# Substitutions in an antibody Fv directed at a DUF2283 protein

The target was a DUF2283 domain-containing protein from Actinomycetes, possibly a single domain of it: MRTTFDAEADAVYMAPVPEIAPGRSARNEVVETSGGTVVFDFDQAGMLLGVEVLGATNLLSGAFLAGAERIDQQ

The starting binder was an antibody Fv: VH: EVQLVESGGGLVQPGGSLRLSCAASGFTISSFAIHWVRQSPGKGLEWVARINPQYGDTRYADSVKGRFTISADTSKNTAYLQMNSLRAEDTAIYYCSRGSRLLTNLLHYWGQGTLVTVSS VL: DIQMTQSPILLSASVGDRVTITCRASQDVGNQVAWYQQRTNGSPRLLIYSGSQLASGVPSRFSGSRSGTDFTLTISSLQPEDEADYYCQQTYELPVTFGAGTKVEIK

The site lay across the target's β-strands and adjoining loops, where hydrophobic Y13, V39, V51 and L54 sat among acidic D6, E32, D41 and E52. CDR-H3 covered the centre, CDR-H2 met the target loop around G23, and CDR-L2 faced the stretch from E32 to G36. All structures and binding outcomes here were computed from models, and none was measured.

Numbering is sequential along each chain. Binder residues are marked VH or VL, and unmarked residues belong to the target.

## Design 1: VH R98G and VL Y49T

VH R98, in CDR-H3, formed a salt bridge with D6, while the framework residue VL Y49 rested against L54. Shortening both was predicted to reduce affinity, and the starting design remained the running best.

Neither replacement held a steady contact. VH Y55 gained a hydrogen bond to D41, but VH Q54 lost its backbone bond to G23. The missing charge pair and aromatic packing probably both mattered, although their effects could not be separated.

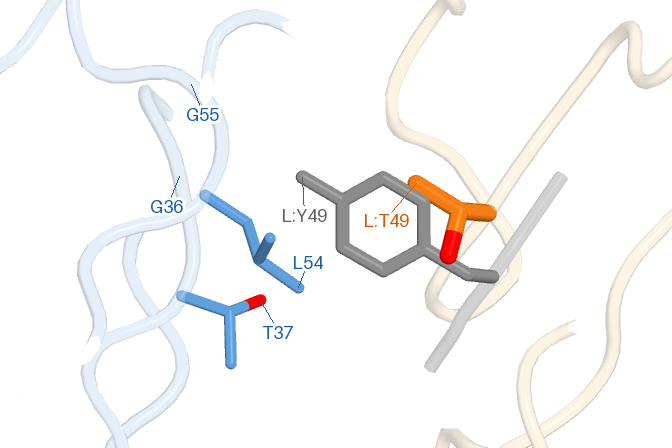
VL Y49T beside target L54 and G55, with the old side chain in gray, the new one in orange and target residues in blue. The close-ups each come from a single predicted structure, whose polar contacts are dashed; only those that persist from model to model count as bonds in the text.

## Design 2: VH Y55Q, G56L and L102R

In CDR-H2, VH Y55 lay against S25 and VH G56 grazed P22 and G23. In CDR-H3, VH L102 nestled among Y13, V39, D41, V51 and E52, its backbone hydrogen-bonded to N28 and E52. With these substitutions, the modelled binder bound worse and was set aside.

VH Q55 still met S25, and VH L56 leaned on G23. VH R102 gained a salt bridge with D41 and a hydrogen bond to Y13, but lost V51 and N28, while VL S50 released E32. Charge pairing may have been a poor exchange for a snug hydrophobic fit.

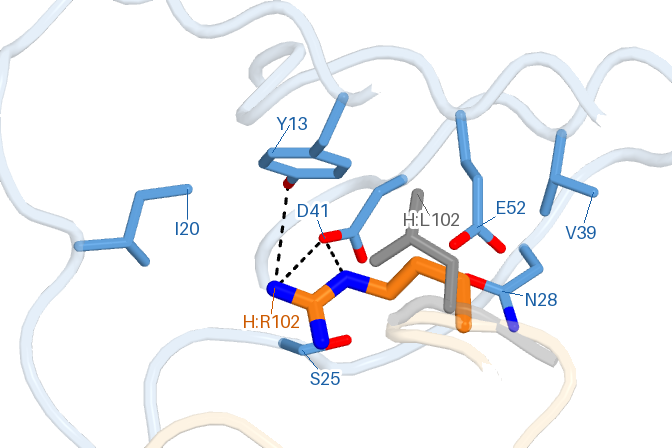
VH L102R among target Y13, N28, V39, D41 and E52.

## Design 3: VH L102I and VL Y49H

Isoleucine replaced VH L102 in the pocket around Y13 and V39, and histidine replaced VL Y49 against L54. On this prediction, binding would be weaker, so neither was kept.

The complex could not be modelled with confidence, leaving no reliable contacts to explain the result.

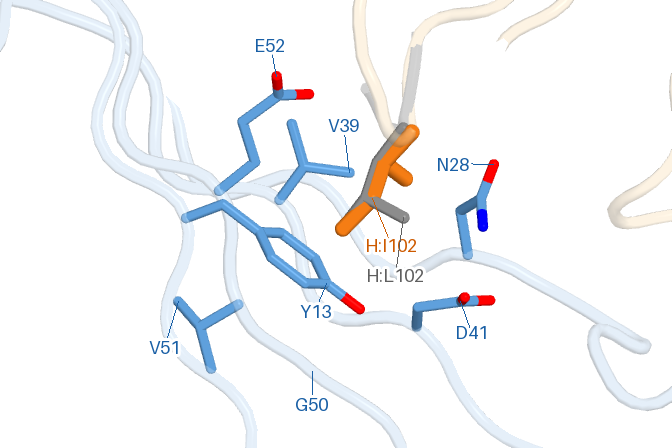
VH L102I with target Y13, V39, V51 and E52.

## Design 4: VH F32Y, G56K and S100R

VH F32, in CDR-H1, only brushed I71, as VH G56 did P22 and G23. VH S100, in CDR-H3, hydrogen-bonded to E52. The substitutions were predicted to reduce affinity greatly and were discarded.

The binding geometry was again uncertain. Arginine might have crowded the space beside E52 despite its complementary charge, but this remained conjecture.

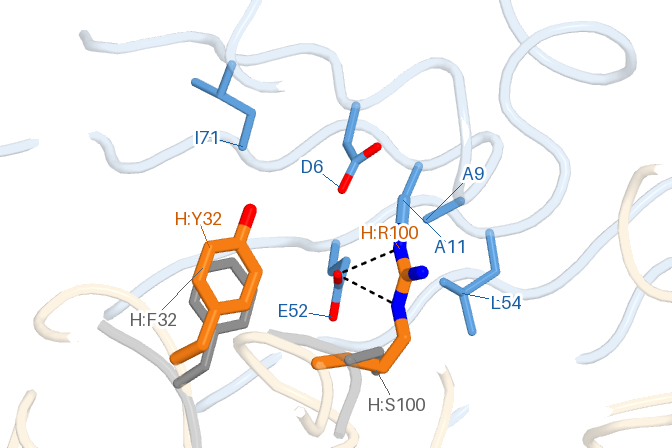
VH S100R and F32Y with target A9, E52, L54 and I71.

## Design 5: VH Y55R, G56D and H108F

VH Y55 rested on S25, VH G56 skirted P22 and G23, and VH H108, in CDR-H3, contacted A9. With these substitutions, the modelled binder bound better and became the running best.

VH R55 extended along S25 and A26, whereas VH D56 made only slight contact with G23. VH F108 spanned A9 and L54. A nonpolar ring plausibly suited those aliphatic residues, and arginine the acidic surroundings, but no single substitution could be credited.

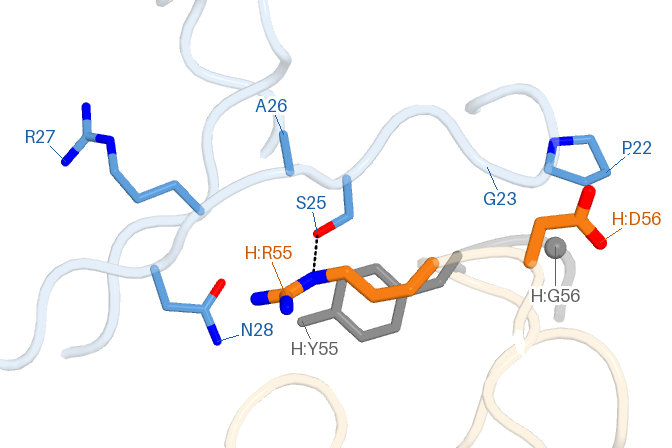
VH Y55R and G56D near target P22, G23, S25 and A26.

## Design 6: VH S100N and VL N31R

VH S100 hydrogen-bonded to E52, and VL N31, in CDR-L1, was only just within reach of E32. On this prediction, the pair would leave binding about the same, and the running best was unchanged.

VH N100 lost the hydrogen bond, but the backbone of VH L103 gained one to E52. VL R31 settled against E32 without a salt bridge. VH F108 exchanged L54 for E8, and VH Y109 lost its bond to the A9 backbone. Gains and losses may have cancelled.

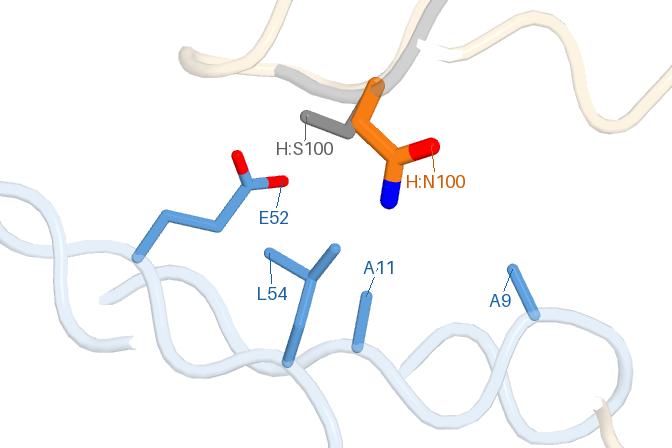
VH S100N near target A9, A11, E52 and L54.

## Design 7: VH L102I, VH Y109R and VL Q53M

VH L102 filled the central pocket. VH Y109, in CDR-H3, lay against A9 and hydrogen-bonded to its backbone and to D6. VL Q53, in CDR-L2, bonded to the backbone of T33 and G36. The combination was predicted to reduce affinity sharply and was dropped.

VH I102 kept the pocket contacts but lost the backbone bond to N28. VH R109 traded the tyrosine's interactions for a salt bridge with E8, and VL M53 merely lay against G35 and G36. Lost hydrogen bonding at each position was a likely cause.

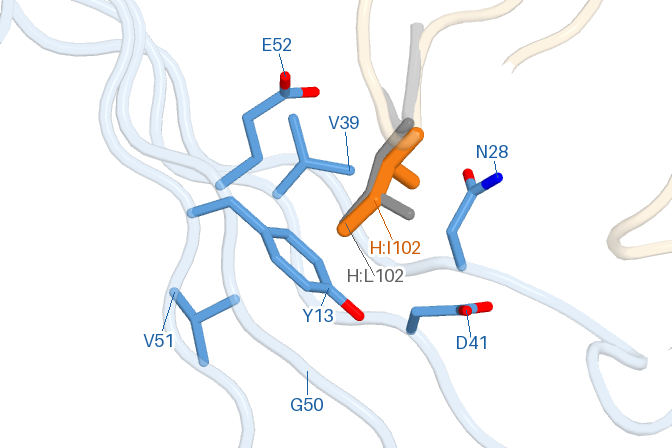
VH L102I with target Y13, N28, V39 and V51.

## Design 8: VH L102A and L106D

VH L102 reached across Y13, V39, D41, V51 and E52, whereas VH L106, in the same loop, had no stable partner. After these substitutions, the modelled binder bound far worse, and neither was retained.

VH A102 preserved its backbone bonds but no longer reached Y13, D41 or V51, suggesting an underfilled pocket. VH D106 made no lasting contact, although its charge could have disturbed the loop.

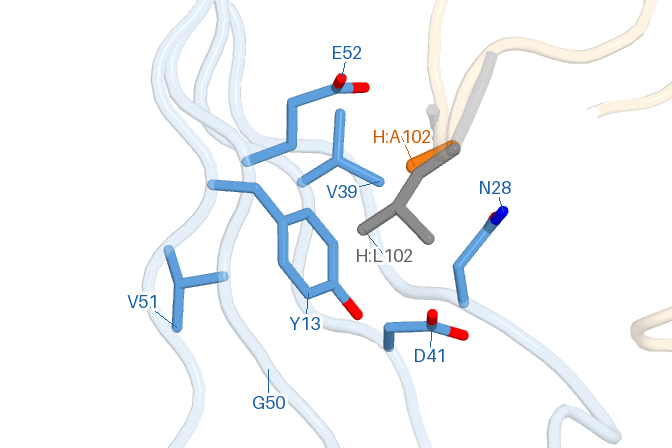
VH L102A with target Y13, V39, D41 and V51.

## Design 9: VH Q54N and VL Q53H

VH Q54, in CDR-H2, made backbone hydrogen bonds with G23 and S25. VL Q53 lay on G36 and bonded to the backbone of T33 and G36. On this prediction, the pair would make binding much stronger, and the design became the running best.

VH N54 extended the backbone pairing to R24. VL H53 kept the glutamine's interactions and added a hydrogen bond to E32. Each seemed to enlarge an existing polar network, though their separate contributions were unknown.

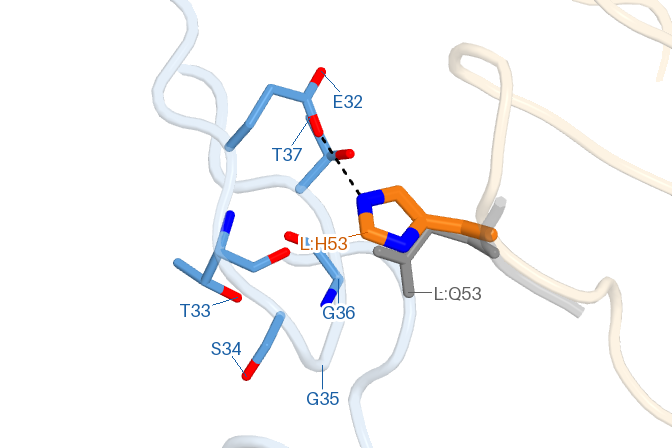
VL Q53H beside target E32, T33 and G36.

## Design 10: VH S100T and VL Y49L

VH S100 bonded to E52, while VL Y49 covered L54 and now also hydrogen-bonded to the G55 backbone. The substitutions were predicted to reduce affinity greatly and were not adopted.

VH T100 kept its bond and reached L54. VL L49 also touched L54 but had no hydroxyl for G55. VH F108 lost L54, VH Y109 its packing on A9, and VL S50 its bond to E32. New contacts with N28, E8 and A7 apparently did not offset this rearrangement.

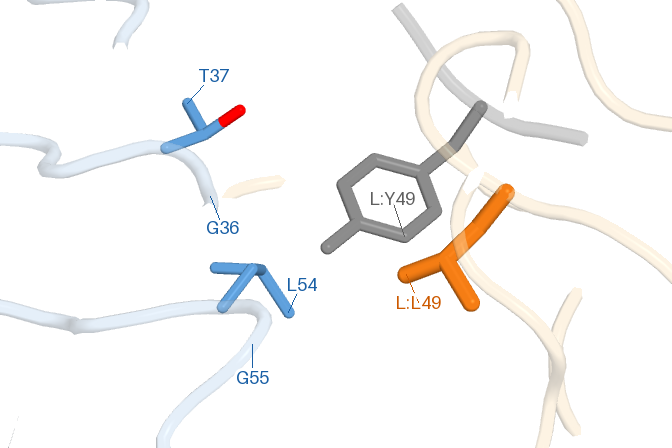
VL Y49L beside target L54 and G55.

## Design 11: VH R55E and Y109K

VH R55 lay along S25 and A26, hydrogen-bonding to S25. VH Y109 engaged D6, E8 and A9. With both replaced, the modelled binder bound far worse, and the running best stood.

VH E55 disengaged, and neighbouring VH P53 and N54 lost backbone bonds to the G23–R24 segment. VH K109 formed only a salt bridge with E8. Charge reversal may have unsettled CDR-H2, while lysine, like arginine earlier, did not reproduce the tyrosine's contacts.

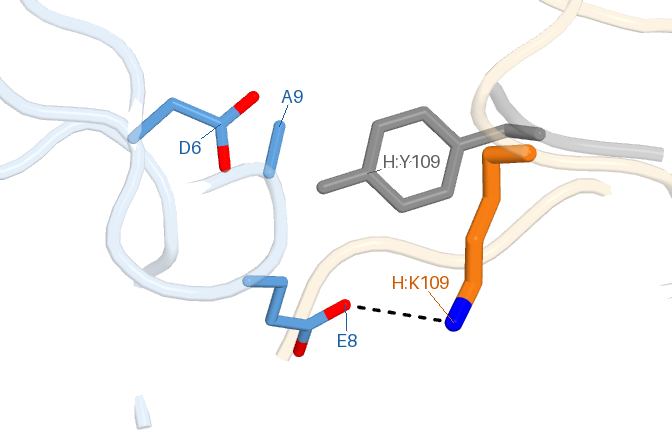
VH Y109K near target D6, E8 and A9.

## Design 12: VL G30E and E93D

Neither VL G30, in CDR-L1, nor VL E93, in CDR-L3, contacted the target consistently. On this prediction, the pair would make binding stronger, and both were carried into the running best.

The new residues also stayed clear of the target. The only gain was distant, where VH D56 came to rest on P22, so the contacts did not readily explain the improvement.

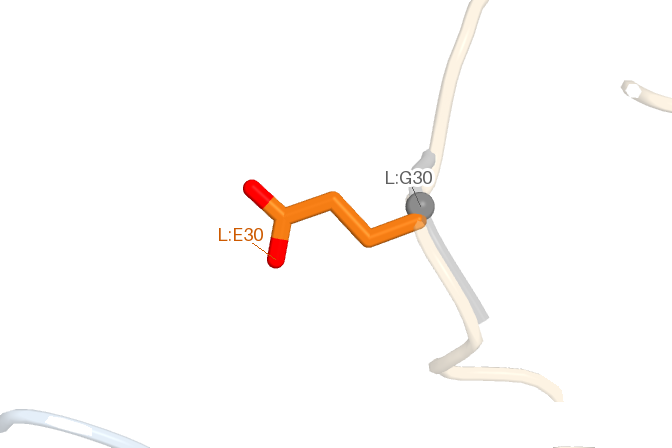
VL G30E, with no target residue near enough to be drawn.

## Design 13: VH P53L and D56G

In CDR-H2, VH P53 made a backbone bond with G23, and VH D56 rested on P22. The substitutions were predicted to reduce affinity considerably and were discarded.

VH L53 kept the bond, but VH G56 lost P22. VH R55 exchanged its bond to the S25 backbone for one to N28. Removing a proline while introducing a glycine may have made the loop too flexible.

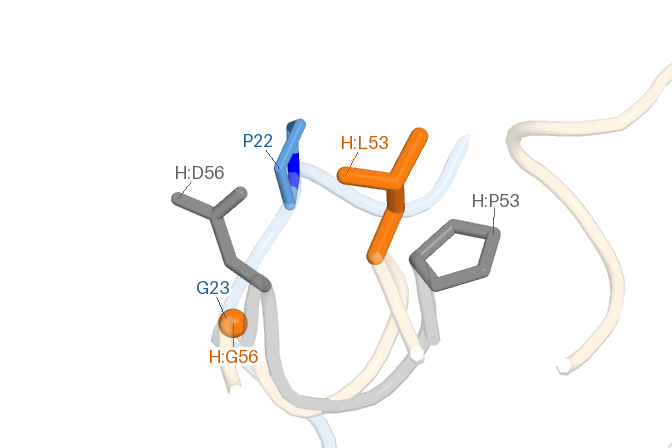
VH P53L and D56G beside target P22 and G23.

## Design 14: VH N54S, L102W and L106I

VH N54 paired with the backbone from G23 to S25, VH L102 occupied the central pocket, and VH L106 grazed L54. With these substitutions, the modelled binder bound far worse and was set aside.

VH S54 retained the pairing, and VH I106 drew away. VH W102 spread towards I20 and S25 but lost V51. VH R55 shifted from the S25 backbone to R27 and a salt bridge with D41, while contacts with P22 and E32 were lost. The bulky indole may have displaced its neighbours.

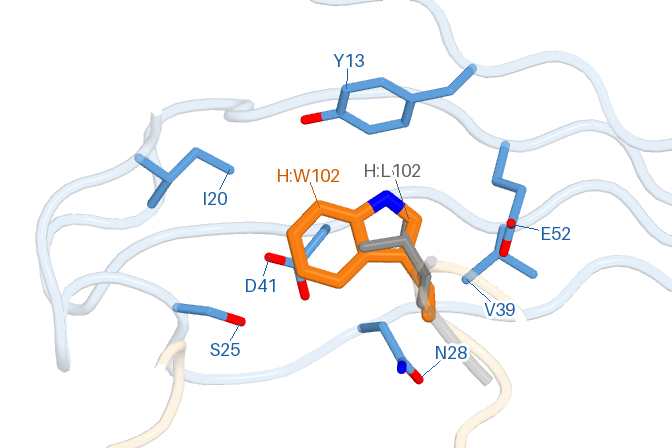
VH L102W among target Y13, I20, S25, V39 and D41.

## Design 15: VH D56S, VL Y49N and VL S56T

VH D56 touched P22, VL Y49 engaged L54 and G55, and VL S56, in CDR-L2, skimmed A7 to D10. On this prediction, binding would be weaker, so the running best was kept.

VH S56 and VL T56 gained bonds to the backbone of G23 and E8, respectively. However, VL N49 lost contact, VL S50 released E32 and T37, and VL H53 released E32. The tyrosine may have helped to position CDR-L2.

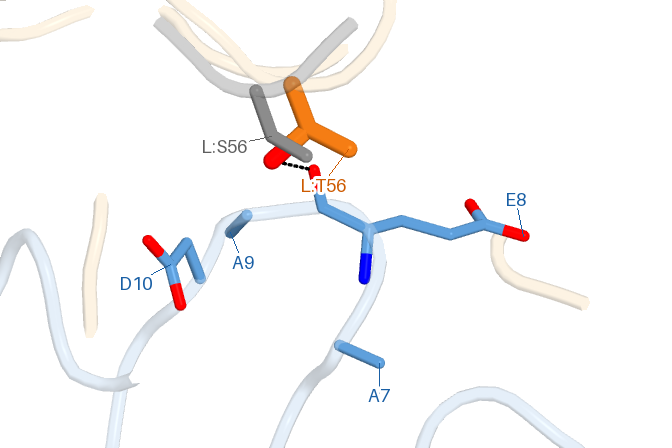
VL S56T near target A7, E8, A9 and D10.

## Design 16: VH S100I and L102K

VH S100 offered its hydroxyl to E52, and VH L102 sat in the adjacent pocket. The pair was predicted to reduce affinity greatly and was not retained.

VH I100 lay against E52 and L54 without a hydrogen bond. VH K102, like arginine before it, paired with D41 but lost V51 and N28. Although VH L103 gained a backbone bond to E52, those with G23, R24 and D72 were disrupted, suggesting that a poor central fit spread outwards.

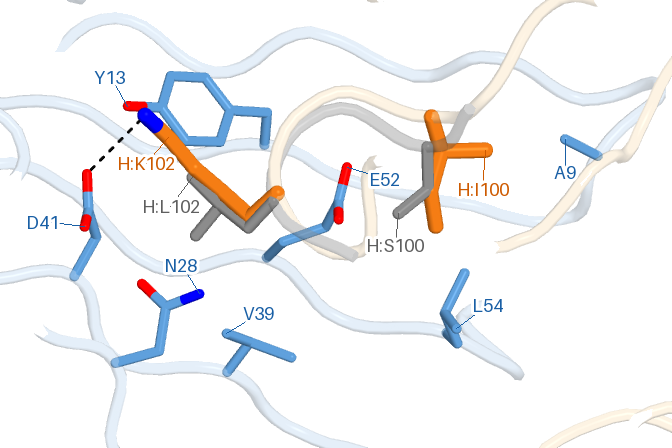
VH L102K and S100I with target Y13, V39, D41, E52 and L54.

## The resulting Fv and the requirements of the site

Design 12 was best overall, with a confidently modelled interface and much stronger predicted binding than the start. It combined VH Q54N, Y55R, G56D and H108F with VL G30E, Q53H and E93D.

Its sequences were: VH: EVQLVESGGGLVQPGGSLRLSCAASGFTISSFAIHWVRQSPGKGLEWVARINPNRDDTRYADSVKGRFTISADTSKNTAYLQMNSLRAEDTAIYYCSRGSRLLTNLLFYWGQGTLVTVSS VL: DIQMTQSPILLSASVGDRVTITCRASQDVENQVAWYQQRTNGSPRLLIYSGSHLASGVPSRFSGSRSGTDFTLTISSLQPEDEADYYCQQTYDLPVTFGAGTKVEIK

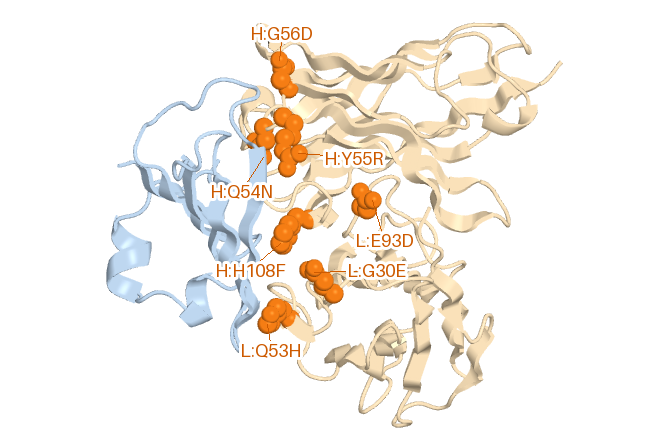
The final complex, with the target in pale blue, the binder in pale orange and side chains differing from the start as orange spheres.

The predictions favoured a hydrophobic centre surrounded by hydrogen bonds, with the caveat that no substitution was tested alone. Leucine at VH 102 fitted among Y13, V39 and V51, and every design with a smaller, larger, β-branched or charged replacement fared worse. VH L103 and F108 covered nearby nonpolar surface, including L54. Tyrosines at VH 109 and VL 49 supplied both a ring for packing and hydrogen bonding. VH R98 paired with D6, and VH 100 appeared to need a small polar residue beside E52, either serine or possibly asparagine.

At the edges, the models favoured proline, asparagine, arginine and aspartate at VH 53–56 along the P22–A26 segment, and serine and histidine at VL 50 and 53 facing E32 and the nearby backbone. They argued against loosening CDR-H2, placing an acid at VH 55, or sacrificing the central leucine or either tyrosine. Although the target was acidic, new salt bridges bought at the expense of close packing consistently accompanied weaker predicted binding.